The target is a sulfurtransferase TusA family protein from Thermosulfurimonas.

Target sequence: MKFVEKMQADVTVDLVYRMCPMHLLEPEEFLKELEVGQILEILTDYDGALEDIPAWCARKGQEFLGLKEDEGFFRFYIKKVRDTEKHPELKK

Starting binder sequence: PPPGEPFTAAERRRGLRYARRELPRVVRRSGSATRVELLRDAIDFLEENPGSSLFDSALRIALRLIARVQ

Structure prediction before any mutation:
Amino acid sequence: MKFVEKMQADVTVDLVYRMCPMHLLEPEEFLKELEVGQILEILTDYDGALEDIPAWCARKGQEFLGLKEDEGFFRFYIKKVRDTEKHPELKK
Amino acid sequence: PPPGEPFTAAERRRGLRYARRELPRVVRRSGSATRVELLRDAIDFLEENPGSSLFDSALRIALRLIARVQ
């Protein structure tokens, strides 16, 4: 687990205070907007993301850069390091 | 303290002491090895980095992890 200061990201997805449940979150959809080497920032107040996002990064072979708590919500930073079409799910 | 407000030094000390006391309960009750690891990582960061600008962020994350185990 890495604790980081707020980072500059190439794409920011704001899910804070969404009425839609986090179970509809599909990080791969957000990564479509990025090229390899770019950084995704996800904003959410869902506590389950603390476990879910790092686990997803590990499963899909993307780099989890870290997180910050900010005014009651979380900022998660993910670096796209693999094209999801070219790199099938990685096993630990 | 309310979201966004910095902790006082006393609050930081009390918060870390609280997190250390709560860790055994989280280990026993959470059923999530990931949550336990995250909480241990947060506590380790707090102990190793008392002057960090990230202290309050890590402490708030630790408190959120503990609160989910009610």
């Amino acid at each position: 687990m890495k604790f980081v200061e707020k980072m500059q990201a190439d794409v920011t997805v704001d899910l804070v205070y969404r009425m839609c449940p986090m179970h509809l979150l599909e990080p791969e959809e957000f990564l479509k907007e990025l090229e390899v080497g770019q950084i995704l920032e996800i904003l959410t107040d869902y506590d389950g993301a603390l476990e879910d996002i790092p686990a997803w990064c590990a499963r899909k072979g993307q780099e989890f850069l870290g997180l910050k708590e900010d005014e009651g919500f979380f900022r998660f930073y993910i670096k796209k390091v693999r094209d999801t079409e070219k790199h099938p799910e990685l096993k630990k | 303290p309310p979201p966004g407000e910095p902790f006082t030094a006393a609050e930081r000390r009390r918060g870390l002491r609280y997190a250390r006391r709560e860790l055994p309960r989280v280990v026993r009750r959470s059923g999530s090895a990931t949550r336990v690891e995250l909480l241990r990582d947060a506590i380790d960061f707090l102990e190793e980095n008392p002057g960090s600008s990230l202290f309050d962020s890590a402490l708030r994350i630790a408190l959120r992890l503990i609160a989910r185990v009610q």

Every structure and binding effect described here is a computational prediction, not a measurement.

## Candidate 1: A58L+I61W

Both positions are in the binder's third helix, where Ala58 rests against target Phe3, and Ile61 touches target Phe3, Leu67, Glu69 and Phe74. The predicted call for A58L+I61W is binding greatly weakened relative to the parent sequence, which for now is the starting design.

No reliable bound arrangement emerges. Both substitutions add bulk against a largely hydrophobic patch, so crowding is plausible, though either could be responsible.

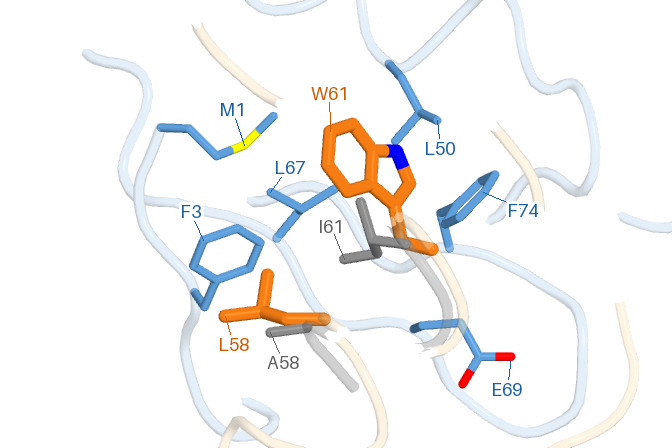
A58L+I61W laid onto the parent's pose near target Phe3, Leu67 and Phe74, with old side chains gray, new ones orange and target residues blue. In every panel, a dashed line is a polar contact in that particular model; the description keeps to bonds found in a majority of the models.

## Candidate 2: R35L+L54Y

Binder Arg35, in the second helix, forms a salt bridge with target Glu51, while binder Leu54, in the third, lies against target Val4 and Glu5. The R35L+L54Y variant is predicted to be a far worse binder than the parent sequence.

The model cannot place it with confidence. Tyrosine may be too large for position 54, but the pair does not separate that from the change at 35.

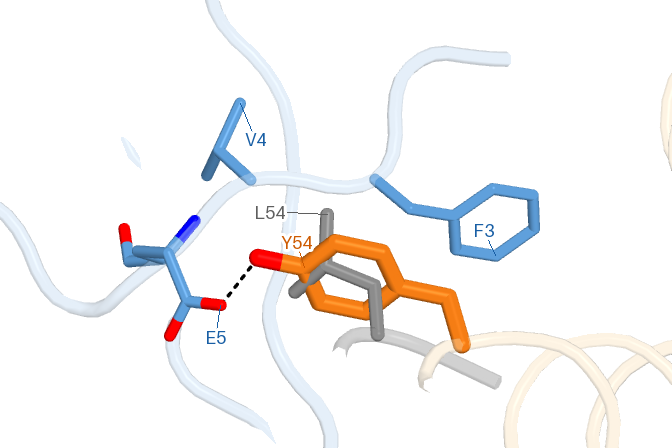
L54Y beside target Phe3, Val4 and Glu5.

## Candidate 3: A42Y

Ala42, in the binder's second helix, only grazes target Phe3. A42Y is predicted to weaken binding sharply.

There is no dependable docked structure. A light contact need not mean spare room, and the likely explanation is that a ring cannot fit where a methyl group sits.

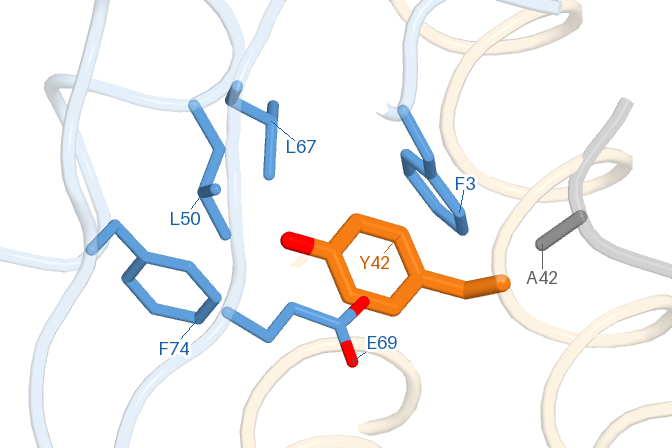
A42Y with target Phe3, Leu50 and Phe74 among the residues drawn.

## Candidate 4: R35Y+S57D

This changes binder Arg35, the salt-bridge partner of target Glu51, and third-helix Ser57, which hydrogen bonds to the backbone of target Glu69. Carrying R35Y+S57D, the binder is expected to bind much worse than the parent sequence.

Its position on the target is uncertain. Aspartate lacks serine's hydroxyl donor and would put a negative charge near a glutamate, although Tyr35 may contribute too.

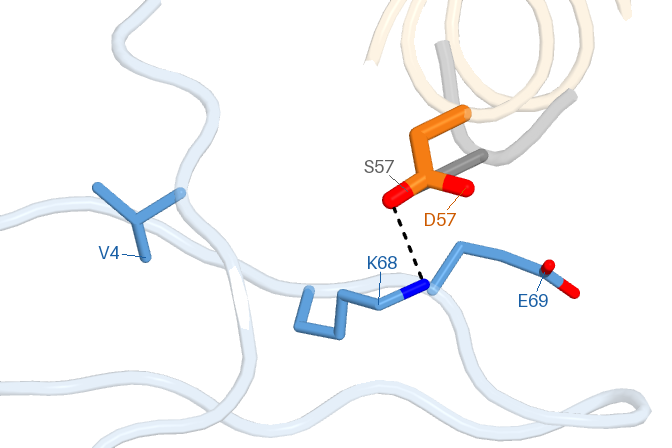
S57D near target Val4, Lys68 and Glu69.

## Candidate 5: L65F

Leu65, in the binder's third helix, makes a hydrophobic contact with target Leu50. Set against the parent sequence, the L65F variant is a far weaker binder in the prediction.

No convincing complex forms. Since both side chains are nonpolar, the trouble is probably shape, with a rigid ring fitting poorly in leucine's place.

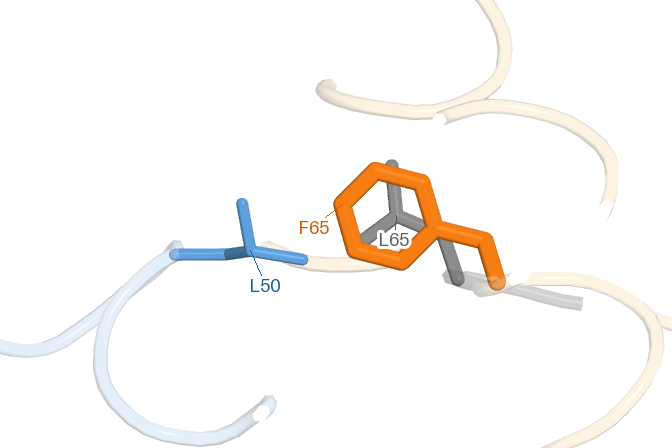
L65F next to target Leu50.

## Candidate 6: S57Y+R68Q

Binder Ser57 hydrogen bonds to the target's Glu69 backbone, and binder Arg68, late in the third helix, leans on target Asp47. For S57Y+R68Q, computed binding is greatly weakened relative to the parent sequence.

The binding mode is unresolved. Tyrosine's hydroxyl sits too far out to copy serine's bond, which could explain the loss, but Gln68 is not tested separately.

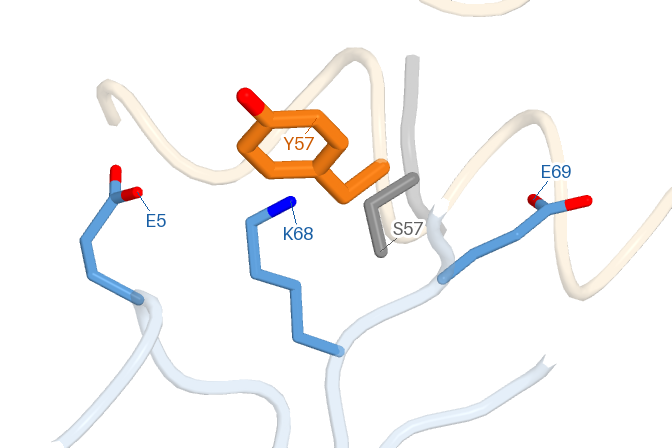
S57Y near target Glu5, Lys68 and Glu69.

## Candidate 7: L38E+L54F

Second-helix Leu38 of the binder touches target Met1, Leu50 and Glu51, and binder Leu54 touches target Val4 and Glu5. The L38E+L54F variant is modelled as a much worse binder than the parent sequence.

No trustworthy pose results. Glu38 would bring a charge against target Leu50 and close to Glu51, while Phe54 may crowd its site. Either could account for the loss.

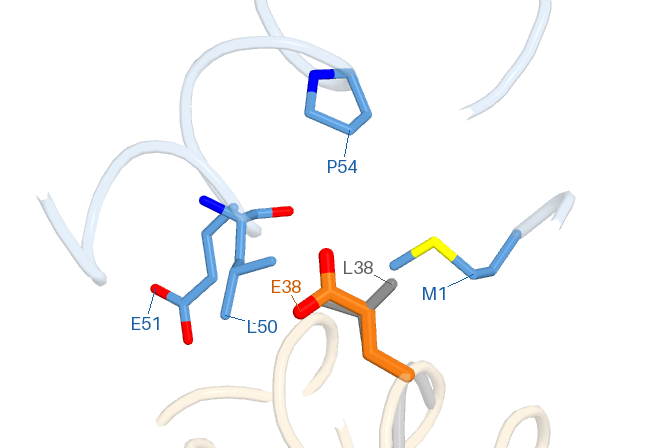
L38E laid onto the parent's pose, with target Met1, Leu50, Glu51 and Pro54.

## Candidate 8: P1G+T34I

Pro1, at the binder's N-terminus, has no persistent target contact, and Thr34, in its second helix, touches target Glu51. P1G+T34I is predicted to strengthen binding, and this becomes the parent sequence.

Gly1 also makes no lasting contact, whereas Ile34 keeps target Glu51 and adds Pro54 and Ala55. Isoleucine retains threonine's branching but is larger and nonpolar, which suits this stretch of target helix. That makes it the likelier contributor, though the two substitutions are not separated.

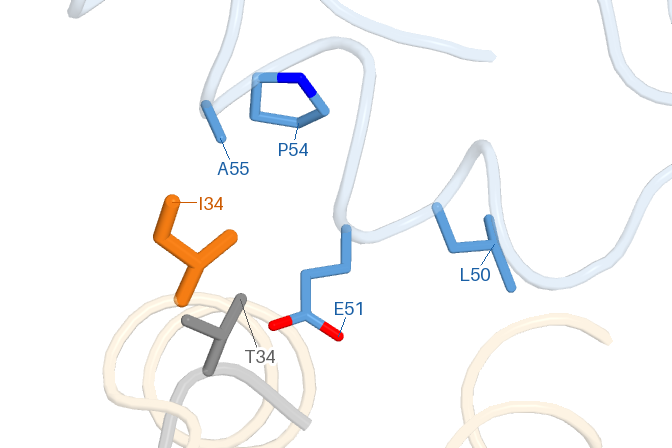
T34I with target Leu50, Glu51, Pro54 and Ala55.

## Candidate 9: L38G+A42D

In the new parent, binder Leu38 sits against target Leu50, and binder Ala42 against target Phe3. Carrying L38G+A42D, the binder is predicted to bind far worse than the parent sequence.

The model finds no firm placement. Glycine removes a hydrophobic side chain and tends to destabilize helices, while aspartate puts a charge against an aromatic ring. Both are plausible causes.

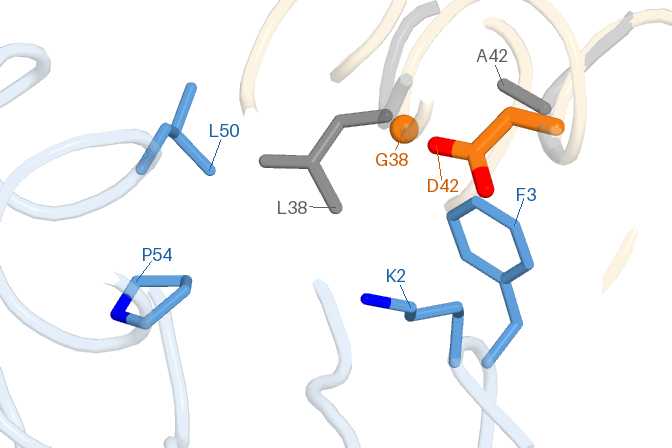
L38G+A42D laid onto the parent's pose, with target Lys2, Phe3, Leu50 and Pro54.

## Candidate 10: S32R+L54M

Ser32, in a binder loop, hydrogen bonds to target Glu51, and binder Leu54 contacts target Val4 and Glu5. Set against the parent sequence, S32R+L54M gives a much weaker predicted binder.

Yet Arg32 forms salt bridges with target Glu51 and Asp52, Met54 keeps leucine's partners and adds target Lys68, and binder Arg68 gains a bridge to Glu51. These contacts do not explain the loss. They do show that extra salt bridges need not improve a design.

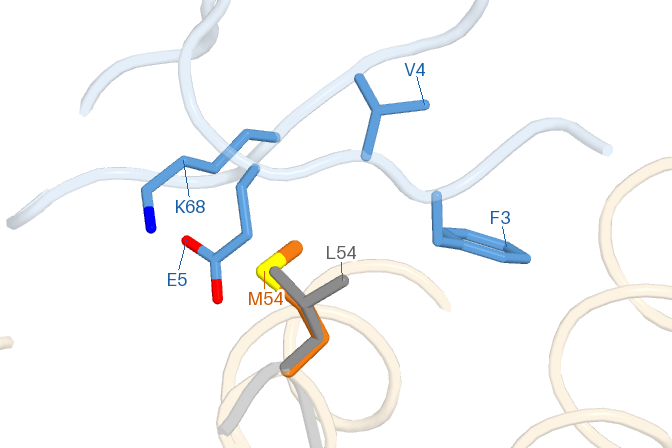
L54M with target Phe3, Val4, Glu5 and Lys68.

## Candidate 11: L54V+R64Q

Binder Leu54 touches target Val4 and Glu5. Arg64, in the same helix, lies against target Asp47 and Phe74 and forms a salt bridge with Asp47. The predicted call for L54V+R64Q is weakened binding relative to the parent sequence.

Val54 keeps both neighbors and adds target Phe3, but Gln64 retains only Phe74. Losing the charge pair with Asp47 is a reasonable explanation, though valine's lower helix propensity could also matter.

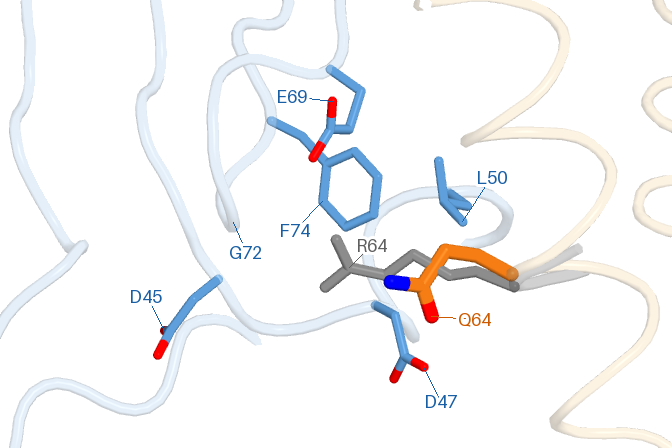
R64Q with target Asp45, Asp47, Gly72 and Phe74 among the residues drawn.

## Candidate 12: E5R+R35L

The binder's own Glu5, in a loop, has no regular contact with the target, and its Arg35 forms a salt bridge with target Glu51. The E5R+R35L variant is predicted to be a better binder than the parent sequence and replaces it.

Arg5 makes no stable contact either. Leu35 now rests against target Glu51, and binder Asp41 picks up target Phe3. The salt bridge thus appears dispensable, perhaps because leucine can cover the nonpolar stem of the glutamate, though Arg5 could help through overall charge. R35L also appears in candidate 2, so that loss may reflect L54Y or the different background.

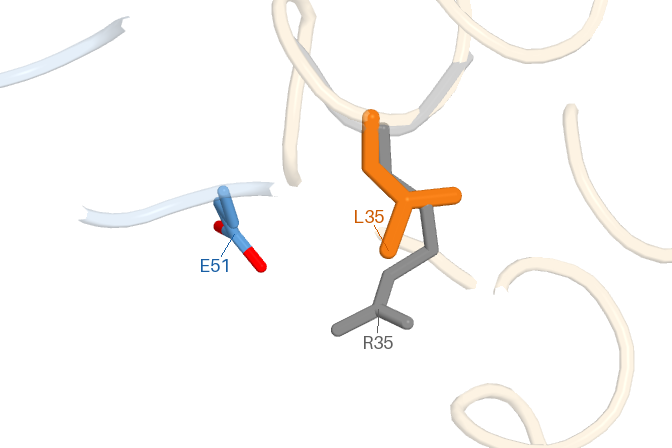
R35L beside target Glu51.

## Candidate 13: R68F

Binder Arg68 lies against target Asp47 without a salt bridge to it. R68F is predicted to strengthen binding, and it is carried forward into the parent sequence.

Phe68 touches both target Asp47 and Gly48, and binder Leu35 and Leu38 each gain contact with target Leu50. Glycine leaves the helix backbone exposed, so a flat ring can plausibly settle there and help seat the nearby leucines. Here the gain belongs to a single substitution.

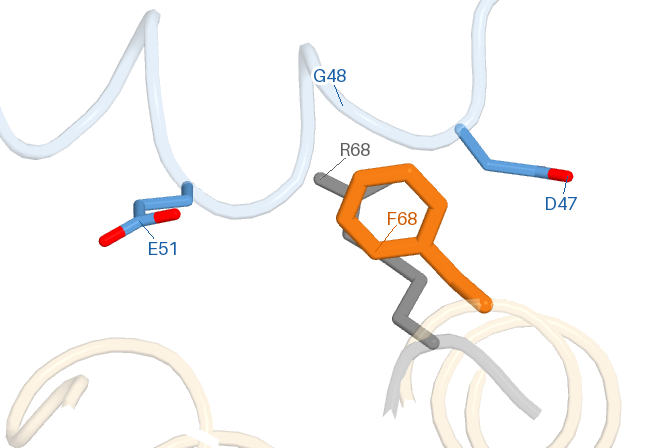
R68F with target Asp47, Gly48 and Glu51.

## Candidate 14: L35Y+E37Q

In the binder's second helix, Leu35 touches target Leu50 and Glu51, and Glu37 forms a salt bridge with target Lys2. Carrying L35Y+E37Q, the binder is expected to bind worse than the parent sequence.

Tyr35 keeps the same partners, but Gln37 has no consistent contact. Binder Asp41, Arg64 and Leu65 also lose their packing against target Phe3, Asp47 and Leu50, respectively. The missing charge pair, a shift caused by the larger ring, or both may be responsible.

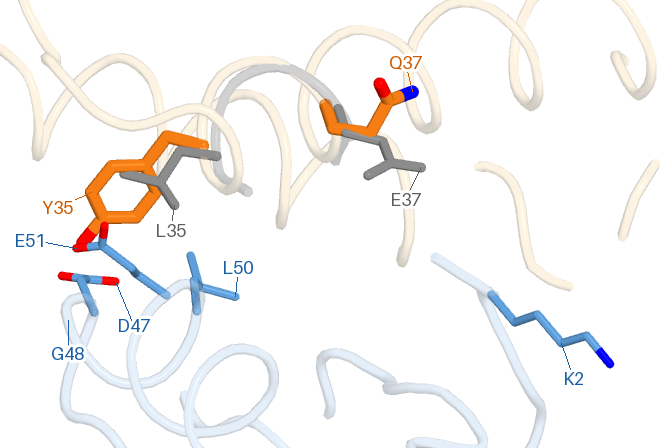
L35Y+E37Q with target Lys2, Leu50 and Glu51 among the residues drawn.

## Candidate 15: I34T+F68R

Binder Ile34 covers target Glu51, Pro54 and Ala55, while binder Phe68 covers target Asp47 and Gly48. Both return to their starting identities. Set against the parent sequence, the I34T+F68R variant is computed to be a far weaker binder.

Thr34 loses target Ala55, and Arg68 loses Gly48 while forming a salt bridge with Glu51. Both binder Leu35 and Leu38 leave target Leu50, and Leu38 also leaves Phe3. The new bridge apparently cannot make up for this reduced packing.

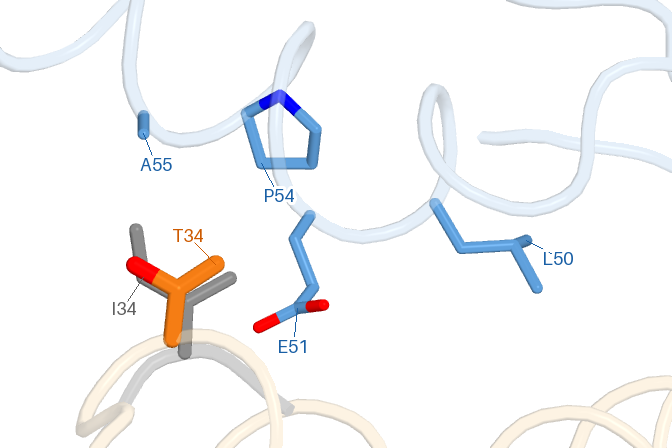
I34T with target Leu50, Glu51, Pro54 and Ala55.

## Candidate 16: F45Y+F68I

Phe45, in the binder's second helix, contacts target Phe3, and binder Phe68 contacts target Asp47 and Gly48. For F45Y+F68I, predicted binding is greatly weakened relative to the parent sequence.

Tyr45 still touches target Phe3, but Ile68 reaches only Asp47, and binder Ile61 loses target Lys68. This suggests that binder position 68 needs a ring's shape as well as hydrophobicity, though the added hydroxyl at 45 may carry its own cost.

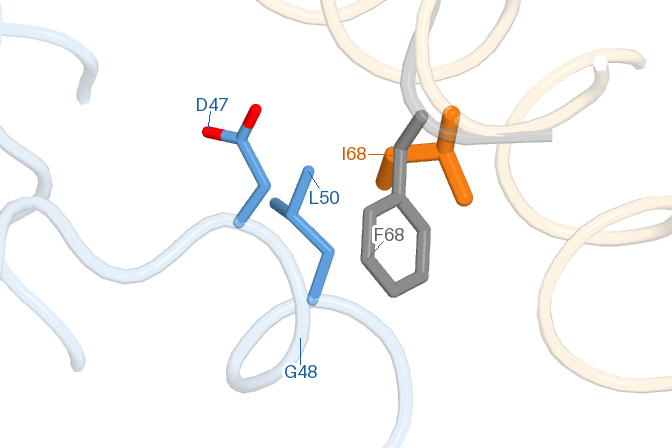
F68I with target Asp47, Gly48 and Leu50.

## Candidate 17: L46M+F68R

Leu46, in the binder's second helix, has no sustained target contact, while binder Phe68 lies over target Asp47 and Gly48. The L46M+F68R variant is predicted to be a much worse binder than the parent sequence.

Met46 likewise makes no lasting contact. Arg68 keeps target Asp47 and bridges to Glu51 but gives up Gly48. Binder Leu35 loses target Leu50, Ile61 loses target Lys68, and Arg64 loses its hydrogen bond to the target's Asp45 backbone. Given candidate 13, removing the ring is the likely main cause.

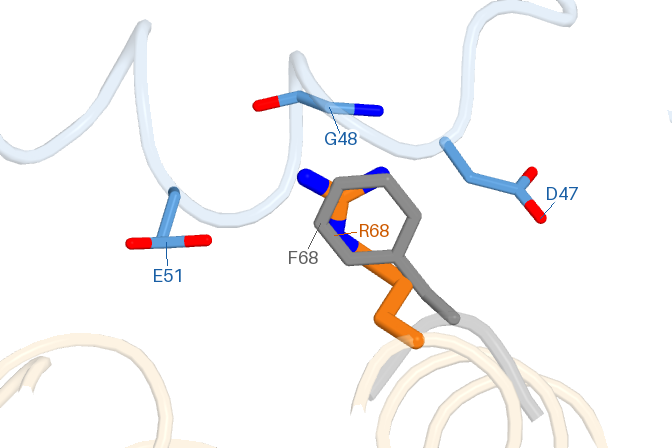
F68R with target Asp47, Gly48 and Glu51.

## The best design and what the target wants

The best design is candidate 13, which carries P1G+E5R+T34I+R35L+R68F and is predicted to bind far better than the start, with a confidently modelled interface.

Final sequence: GPPGRPFTAAERRRGLRYARRELPRVVRRSGSAILVELLRDAIDFLEENPGSSLFDSALRIALRLIAFVQ

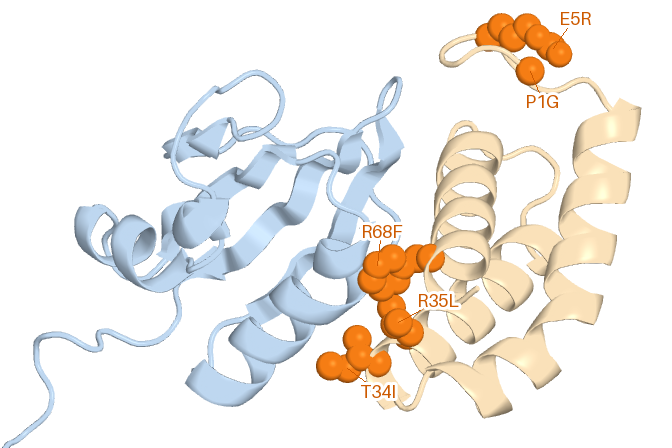
The whole final complex, with the target pale blue, the binder pale orange and side chains that differ from the start as orange spheres.

The predictions favor nonpolar coverage of the target's helical surface from Asp47 to Ala55, despite its acidic residues. On the binder, that means Ile34 over Pro54 and Ala55, leucines at 35, 38 and 65 around Leu50, and, with the most direct support, Phe68 over Asp47 and Gly48.

Around target Phe3, they favor keeping the existing fit: small alanines at binder positions 42 and 58, Phe45, and Ile61, which also reaches the target's strands. Binder Leu54 is best left against target Val4 and Glu5, although its replacements are only tested in pairs.

The polar contacts to preserve are binder Arg64 with target Asp47 and the Asp45 and Gly72 backbones, binder Glu37 and Asp41 with target Lys2, and binder serines 32, 53 and 57 with target Glu51, Glu5 and the Glu69 backbone, respectively. None of these is tested alone.

The predictions argue against aromatic bulk at binder positions 42 and 65 and, less directly, at 54, 57 and 61. They also disfavor variants that put acids into the hydrophobic contacts at 38 or 42, or that trade the ring at 68 for a salt bridge.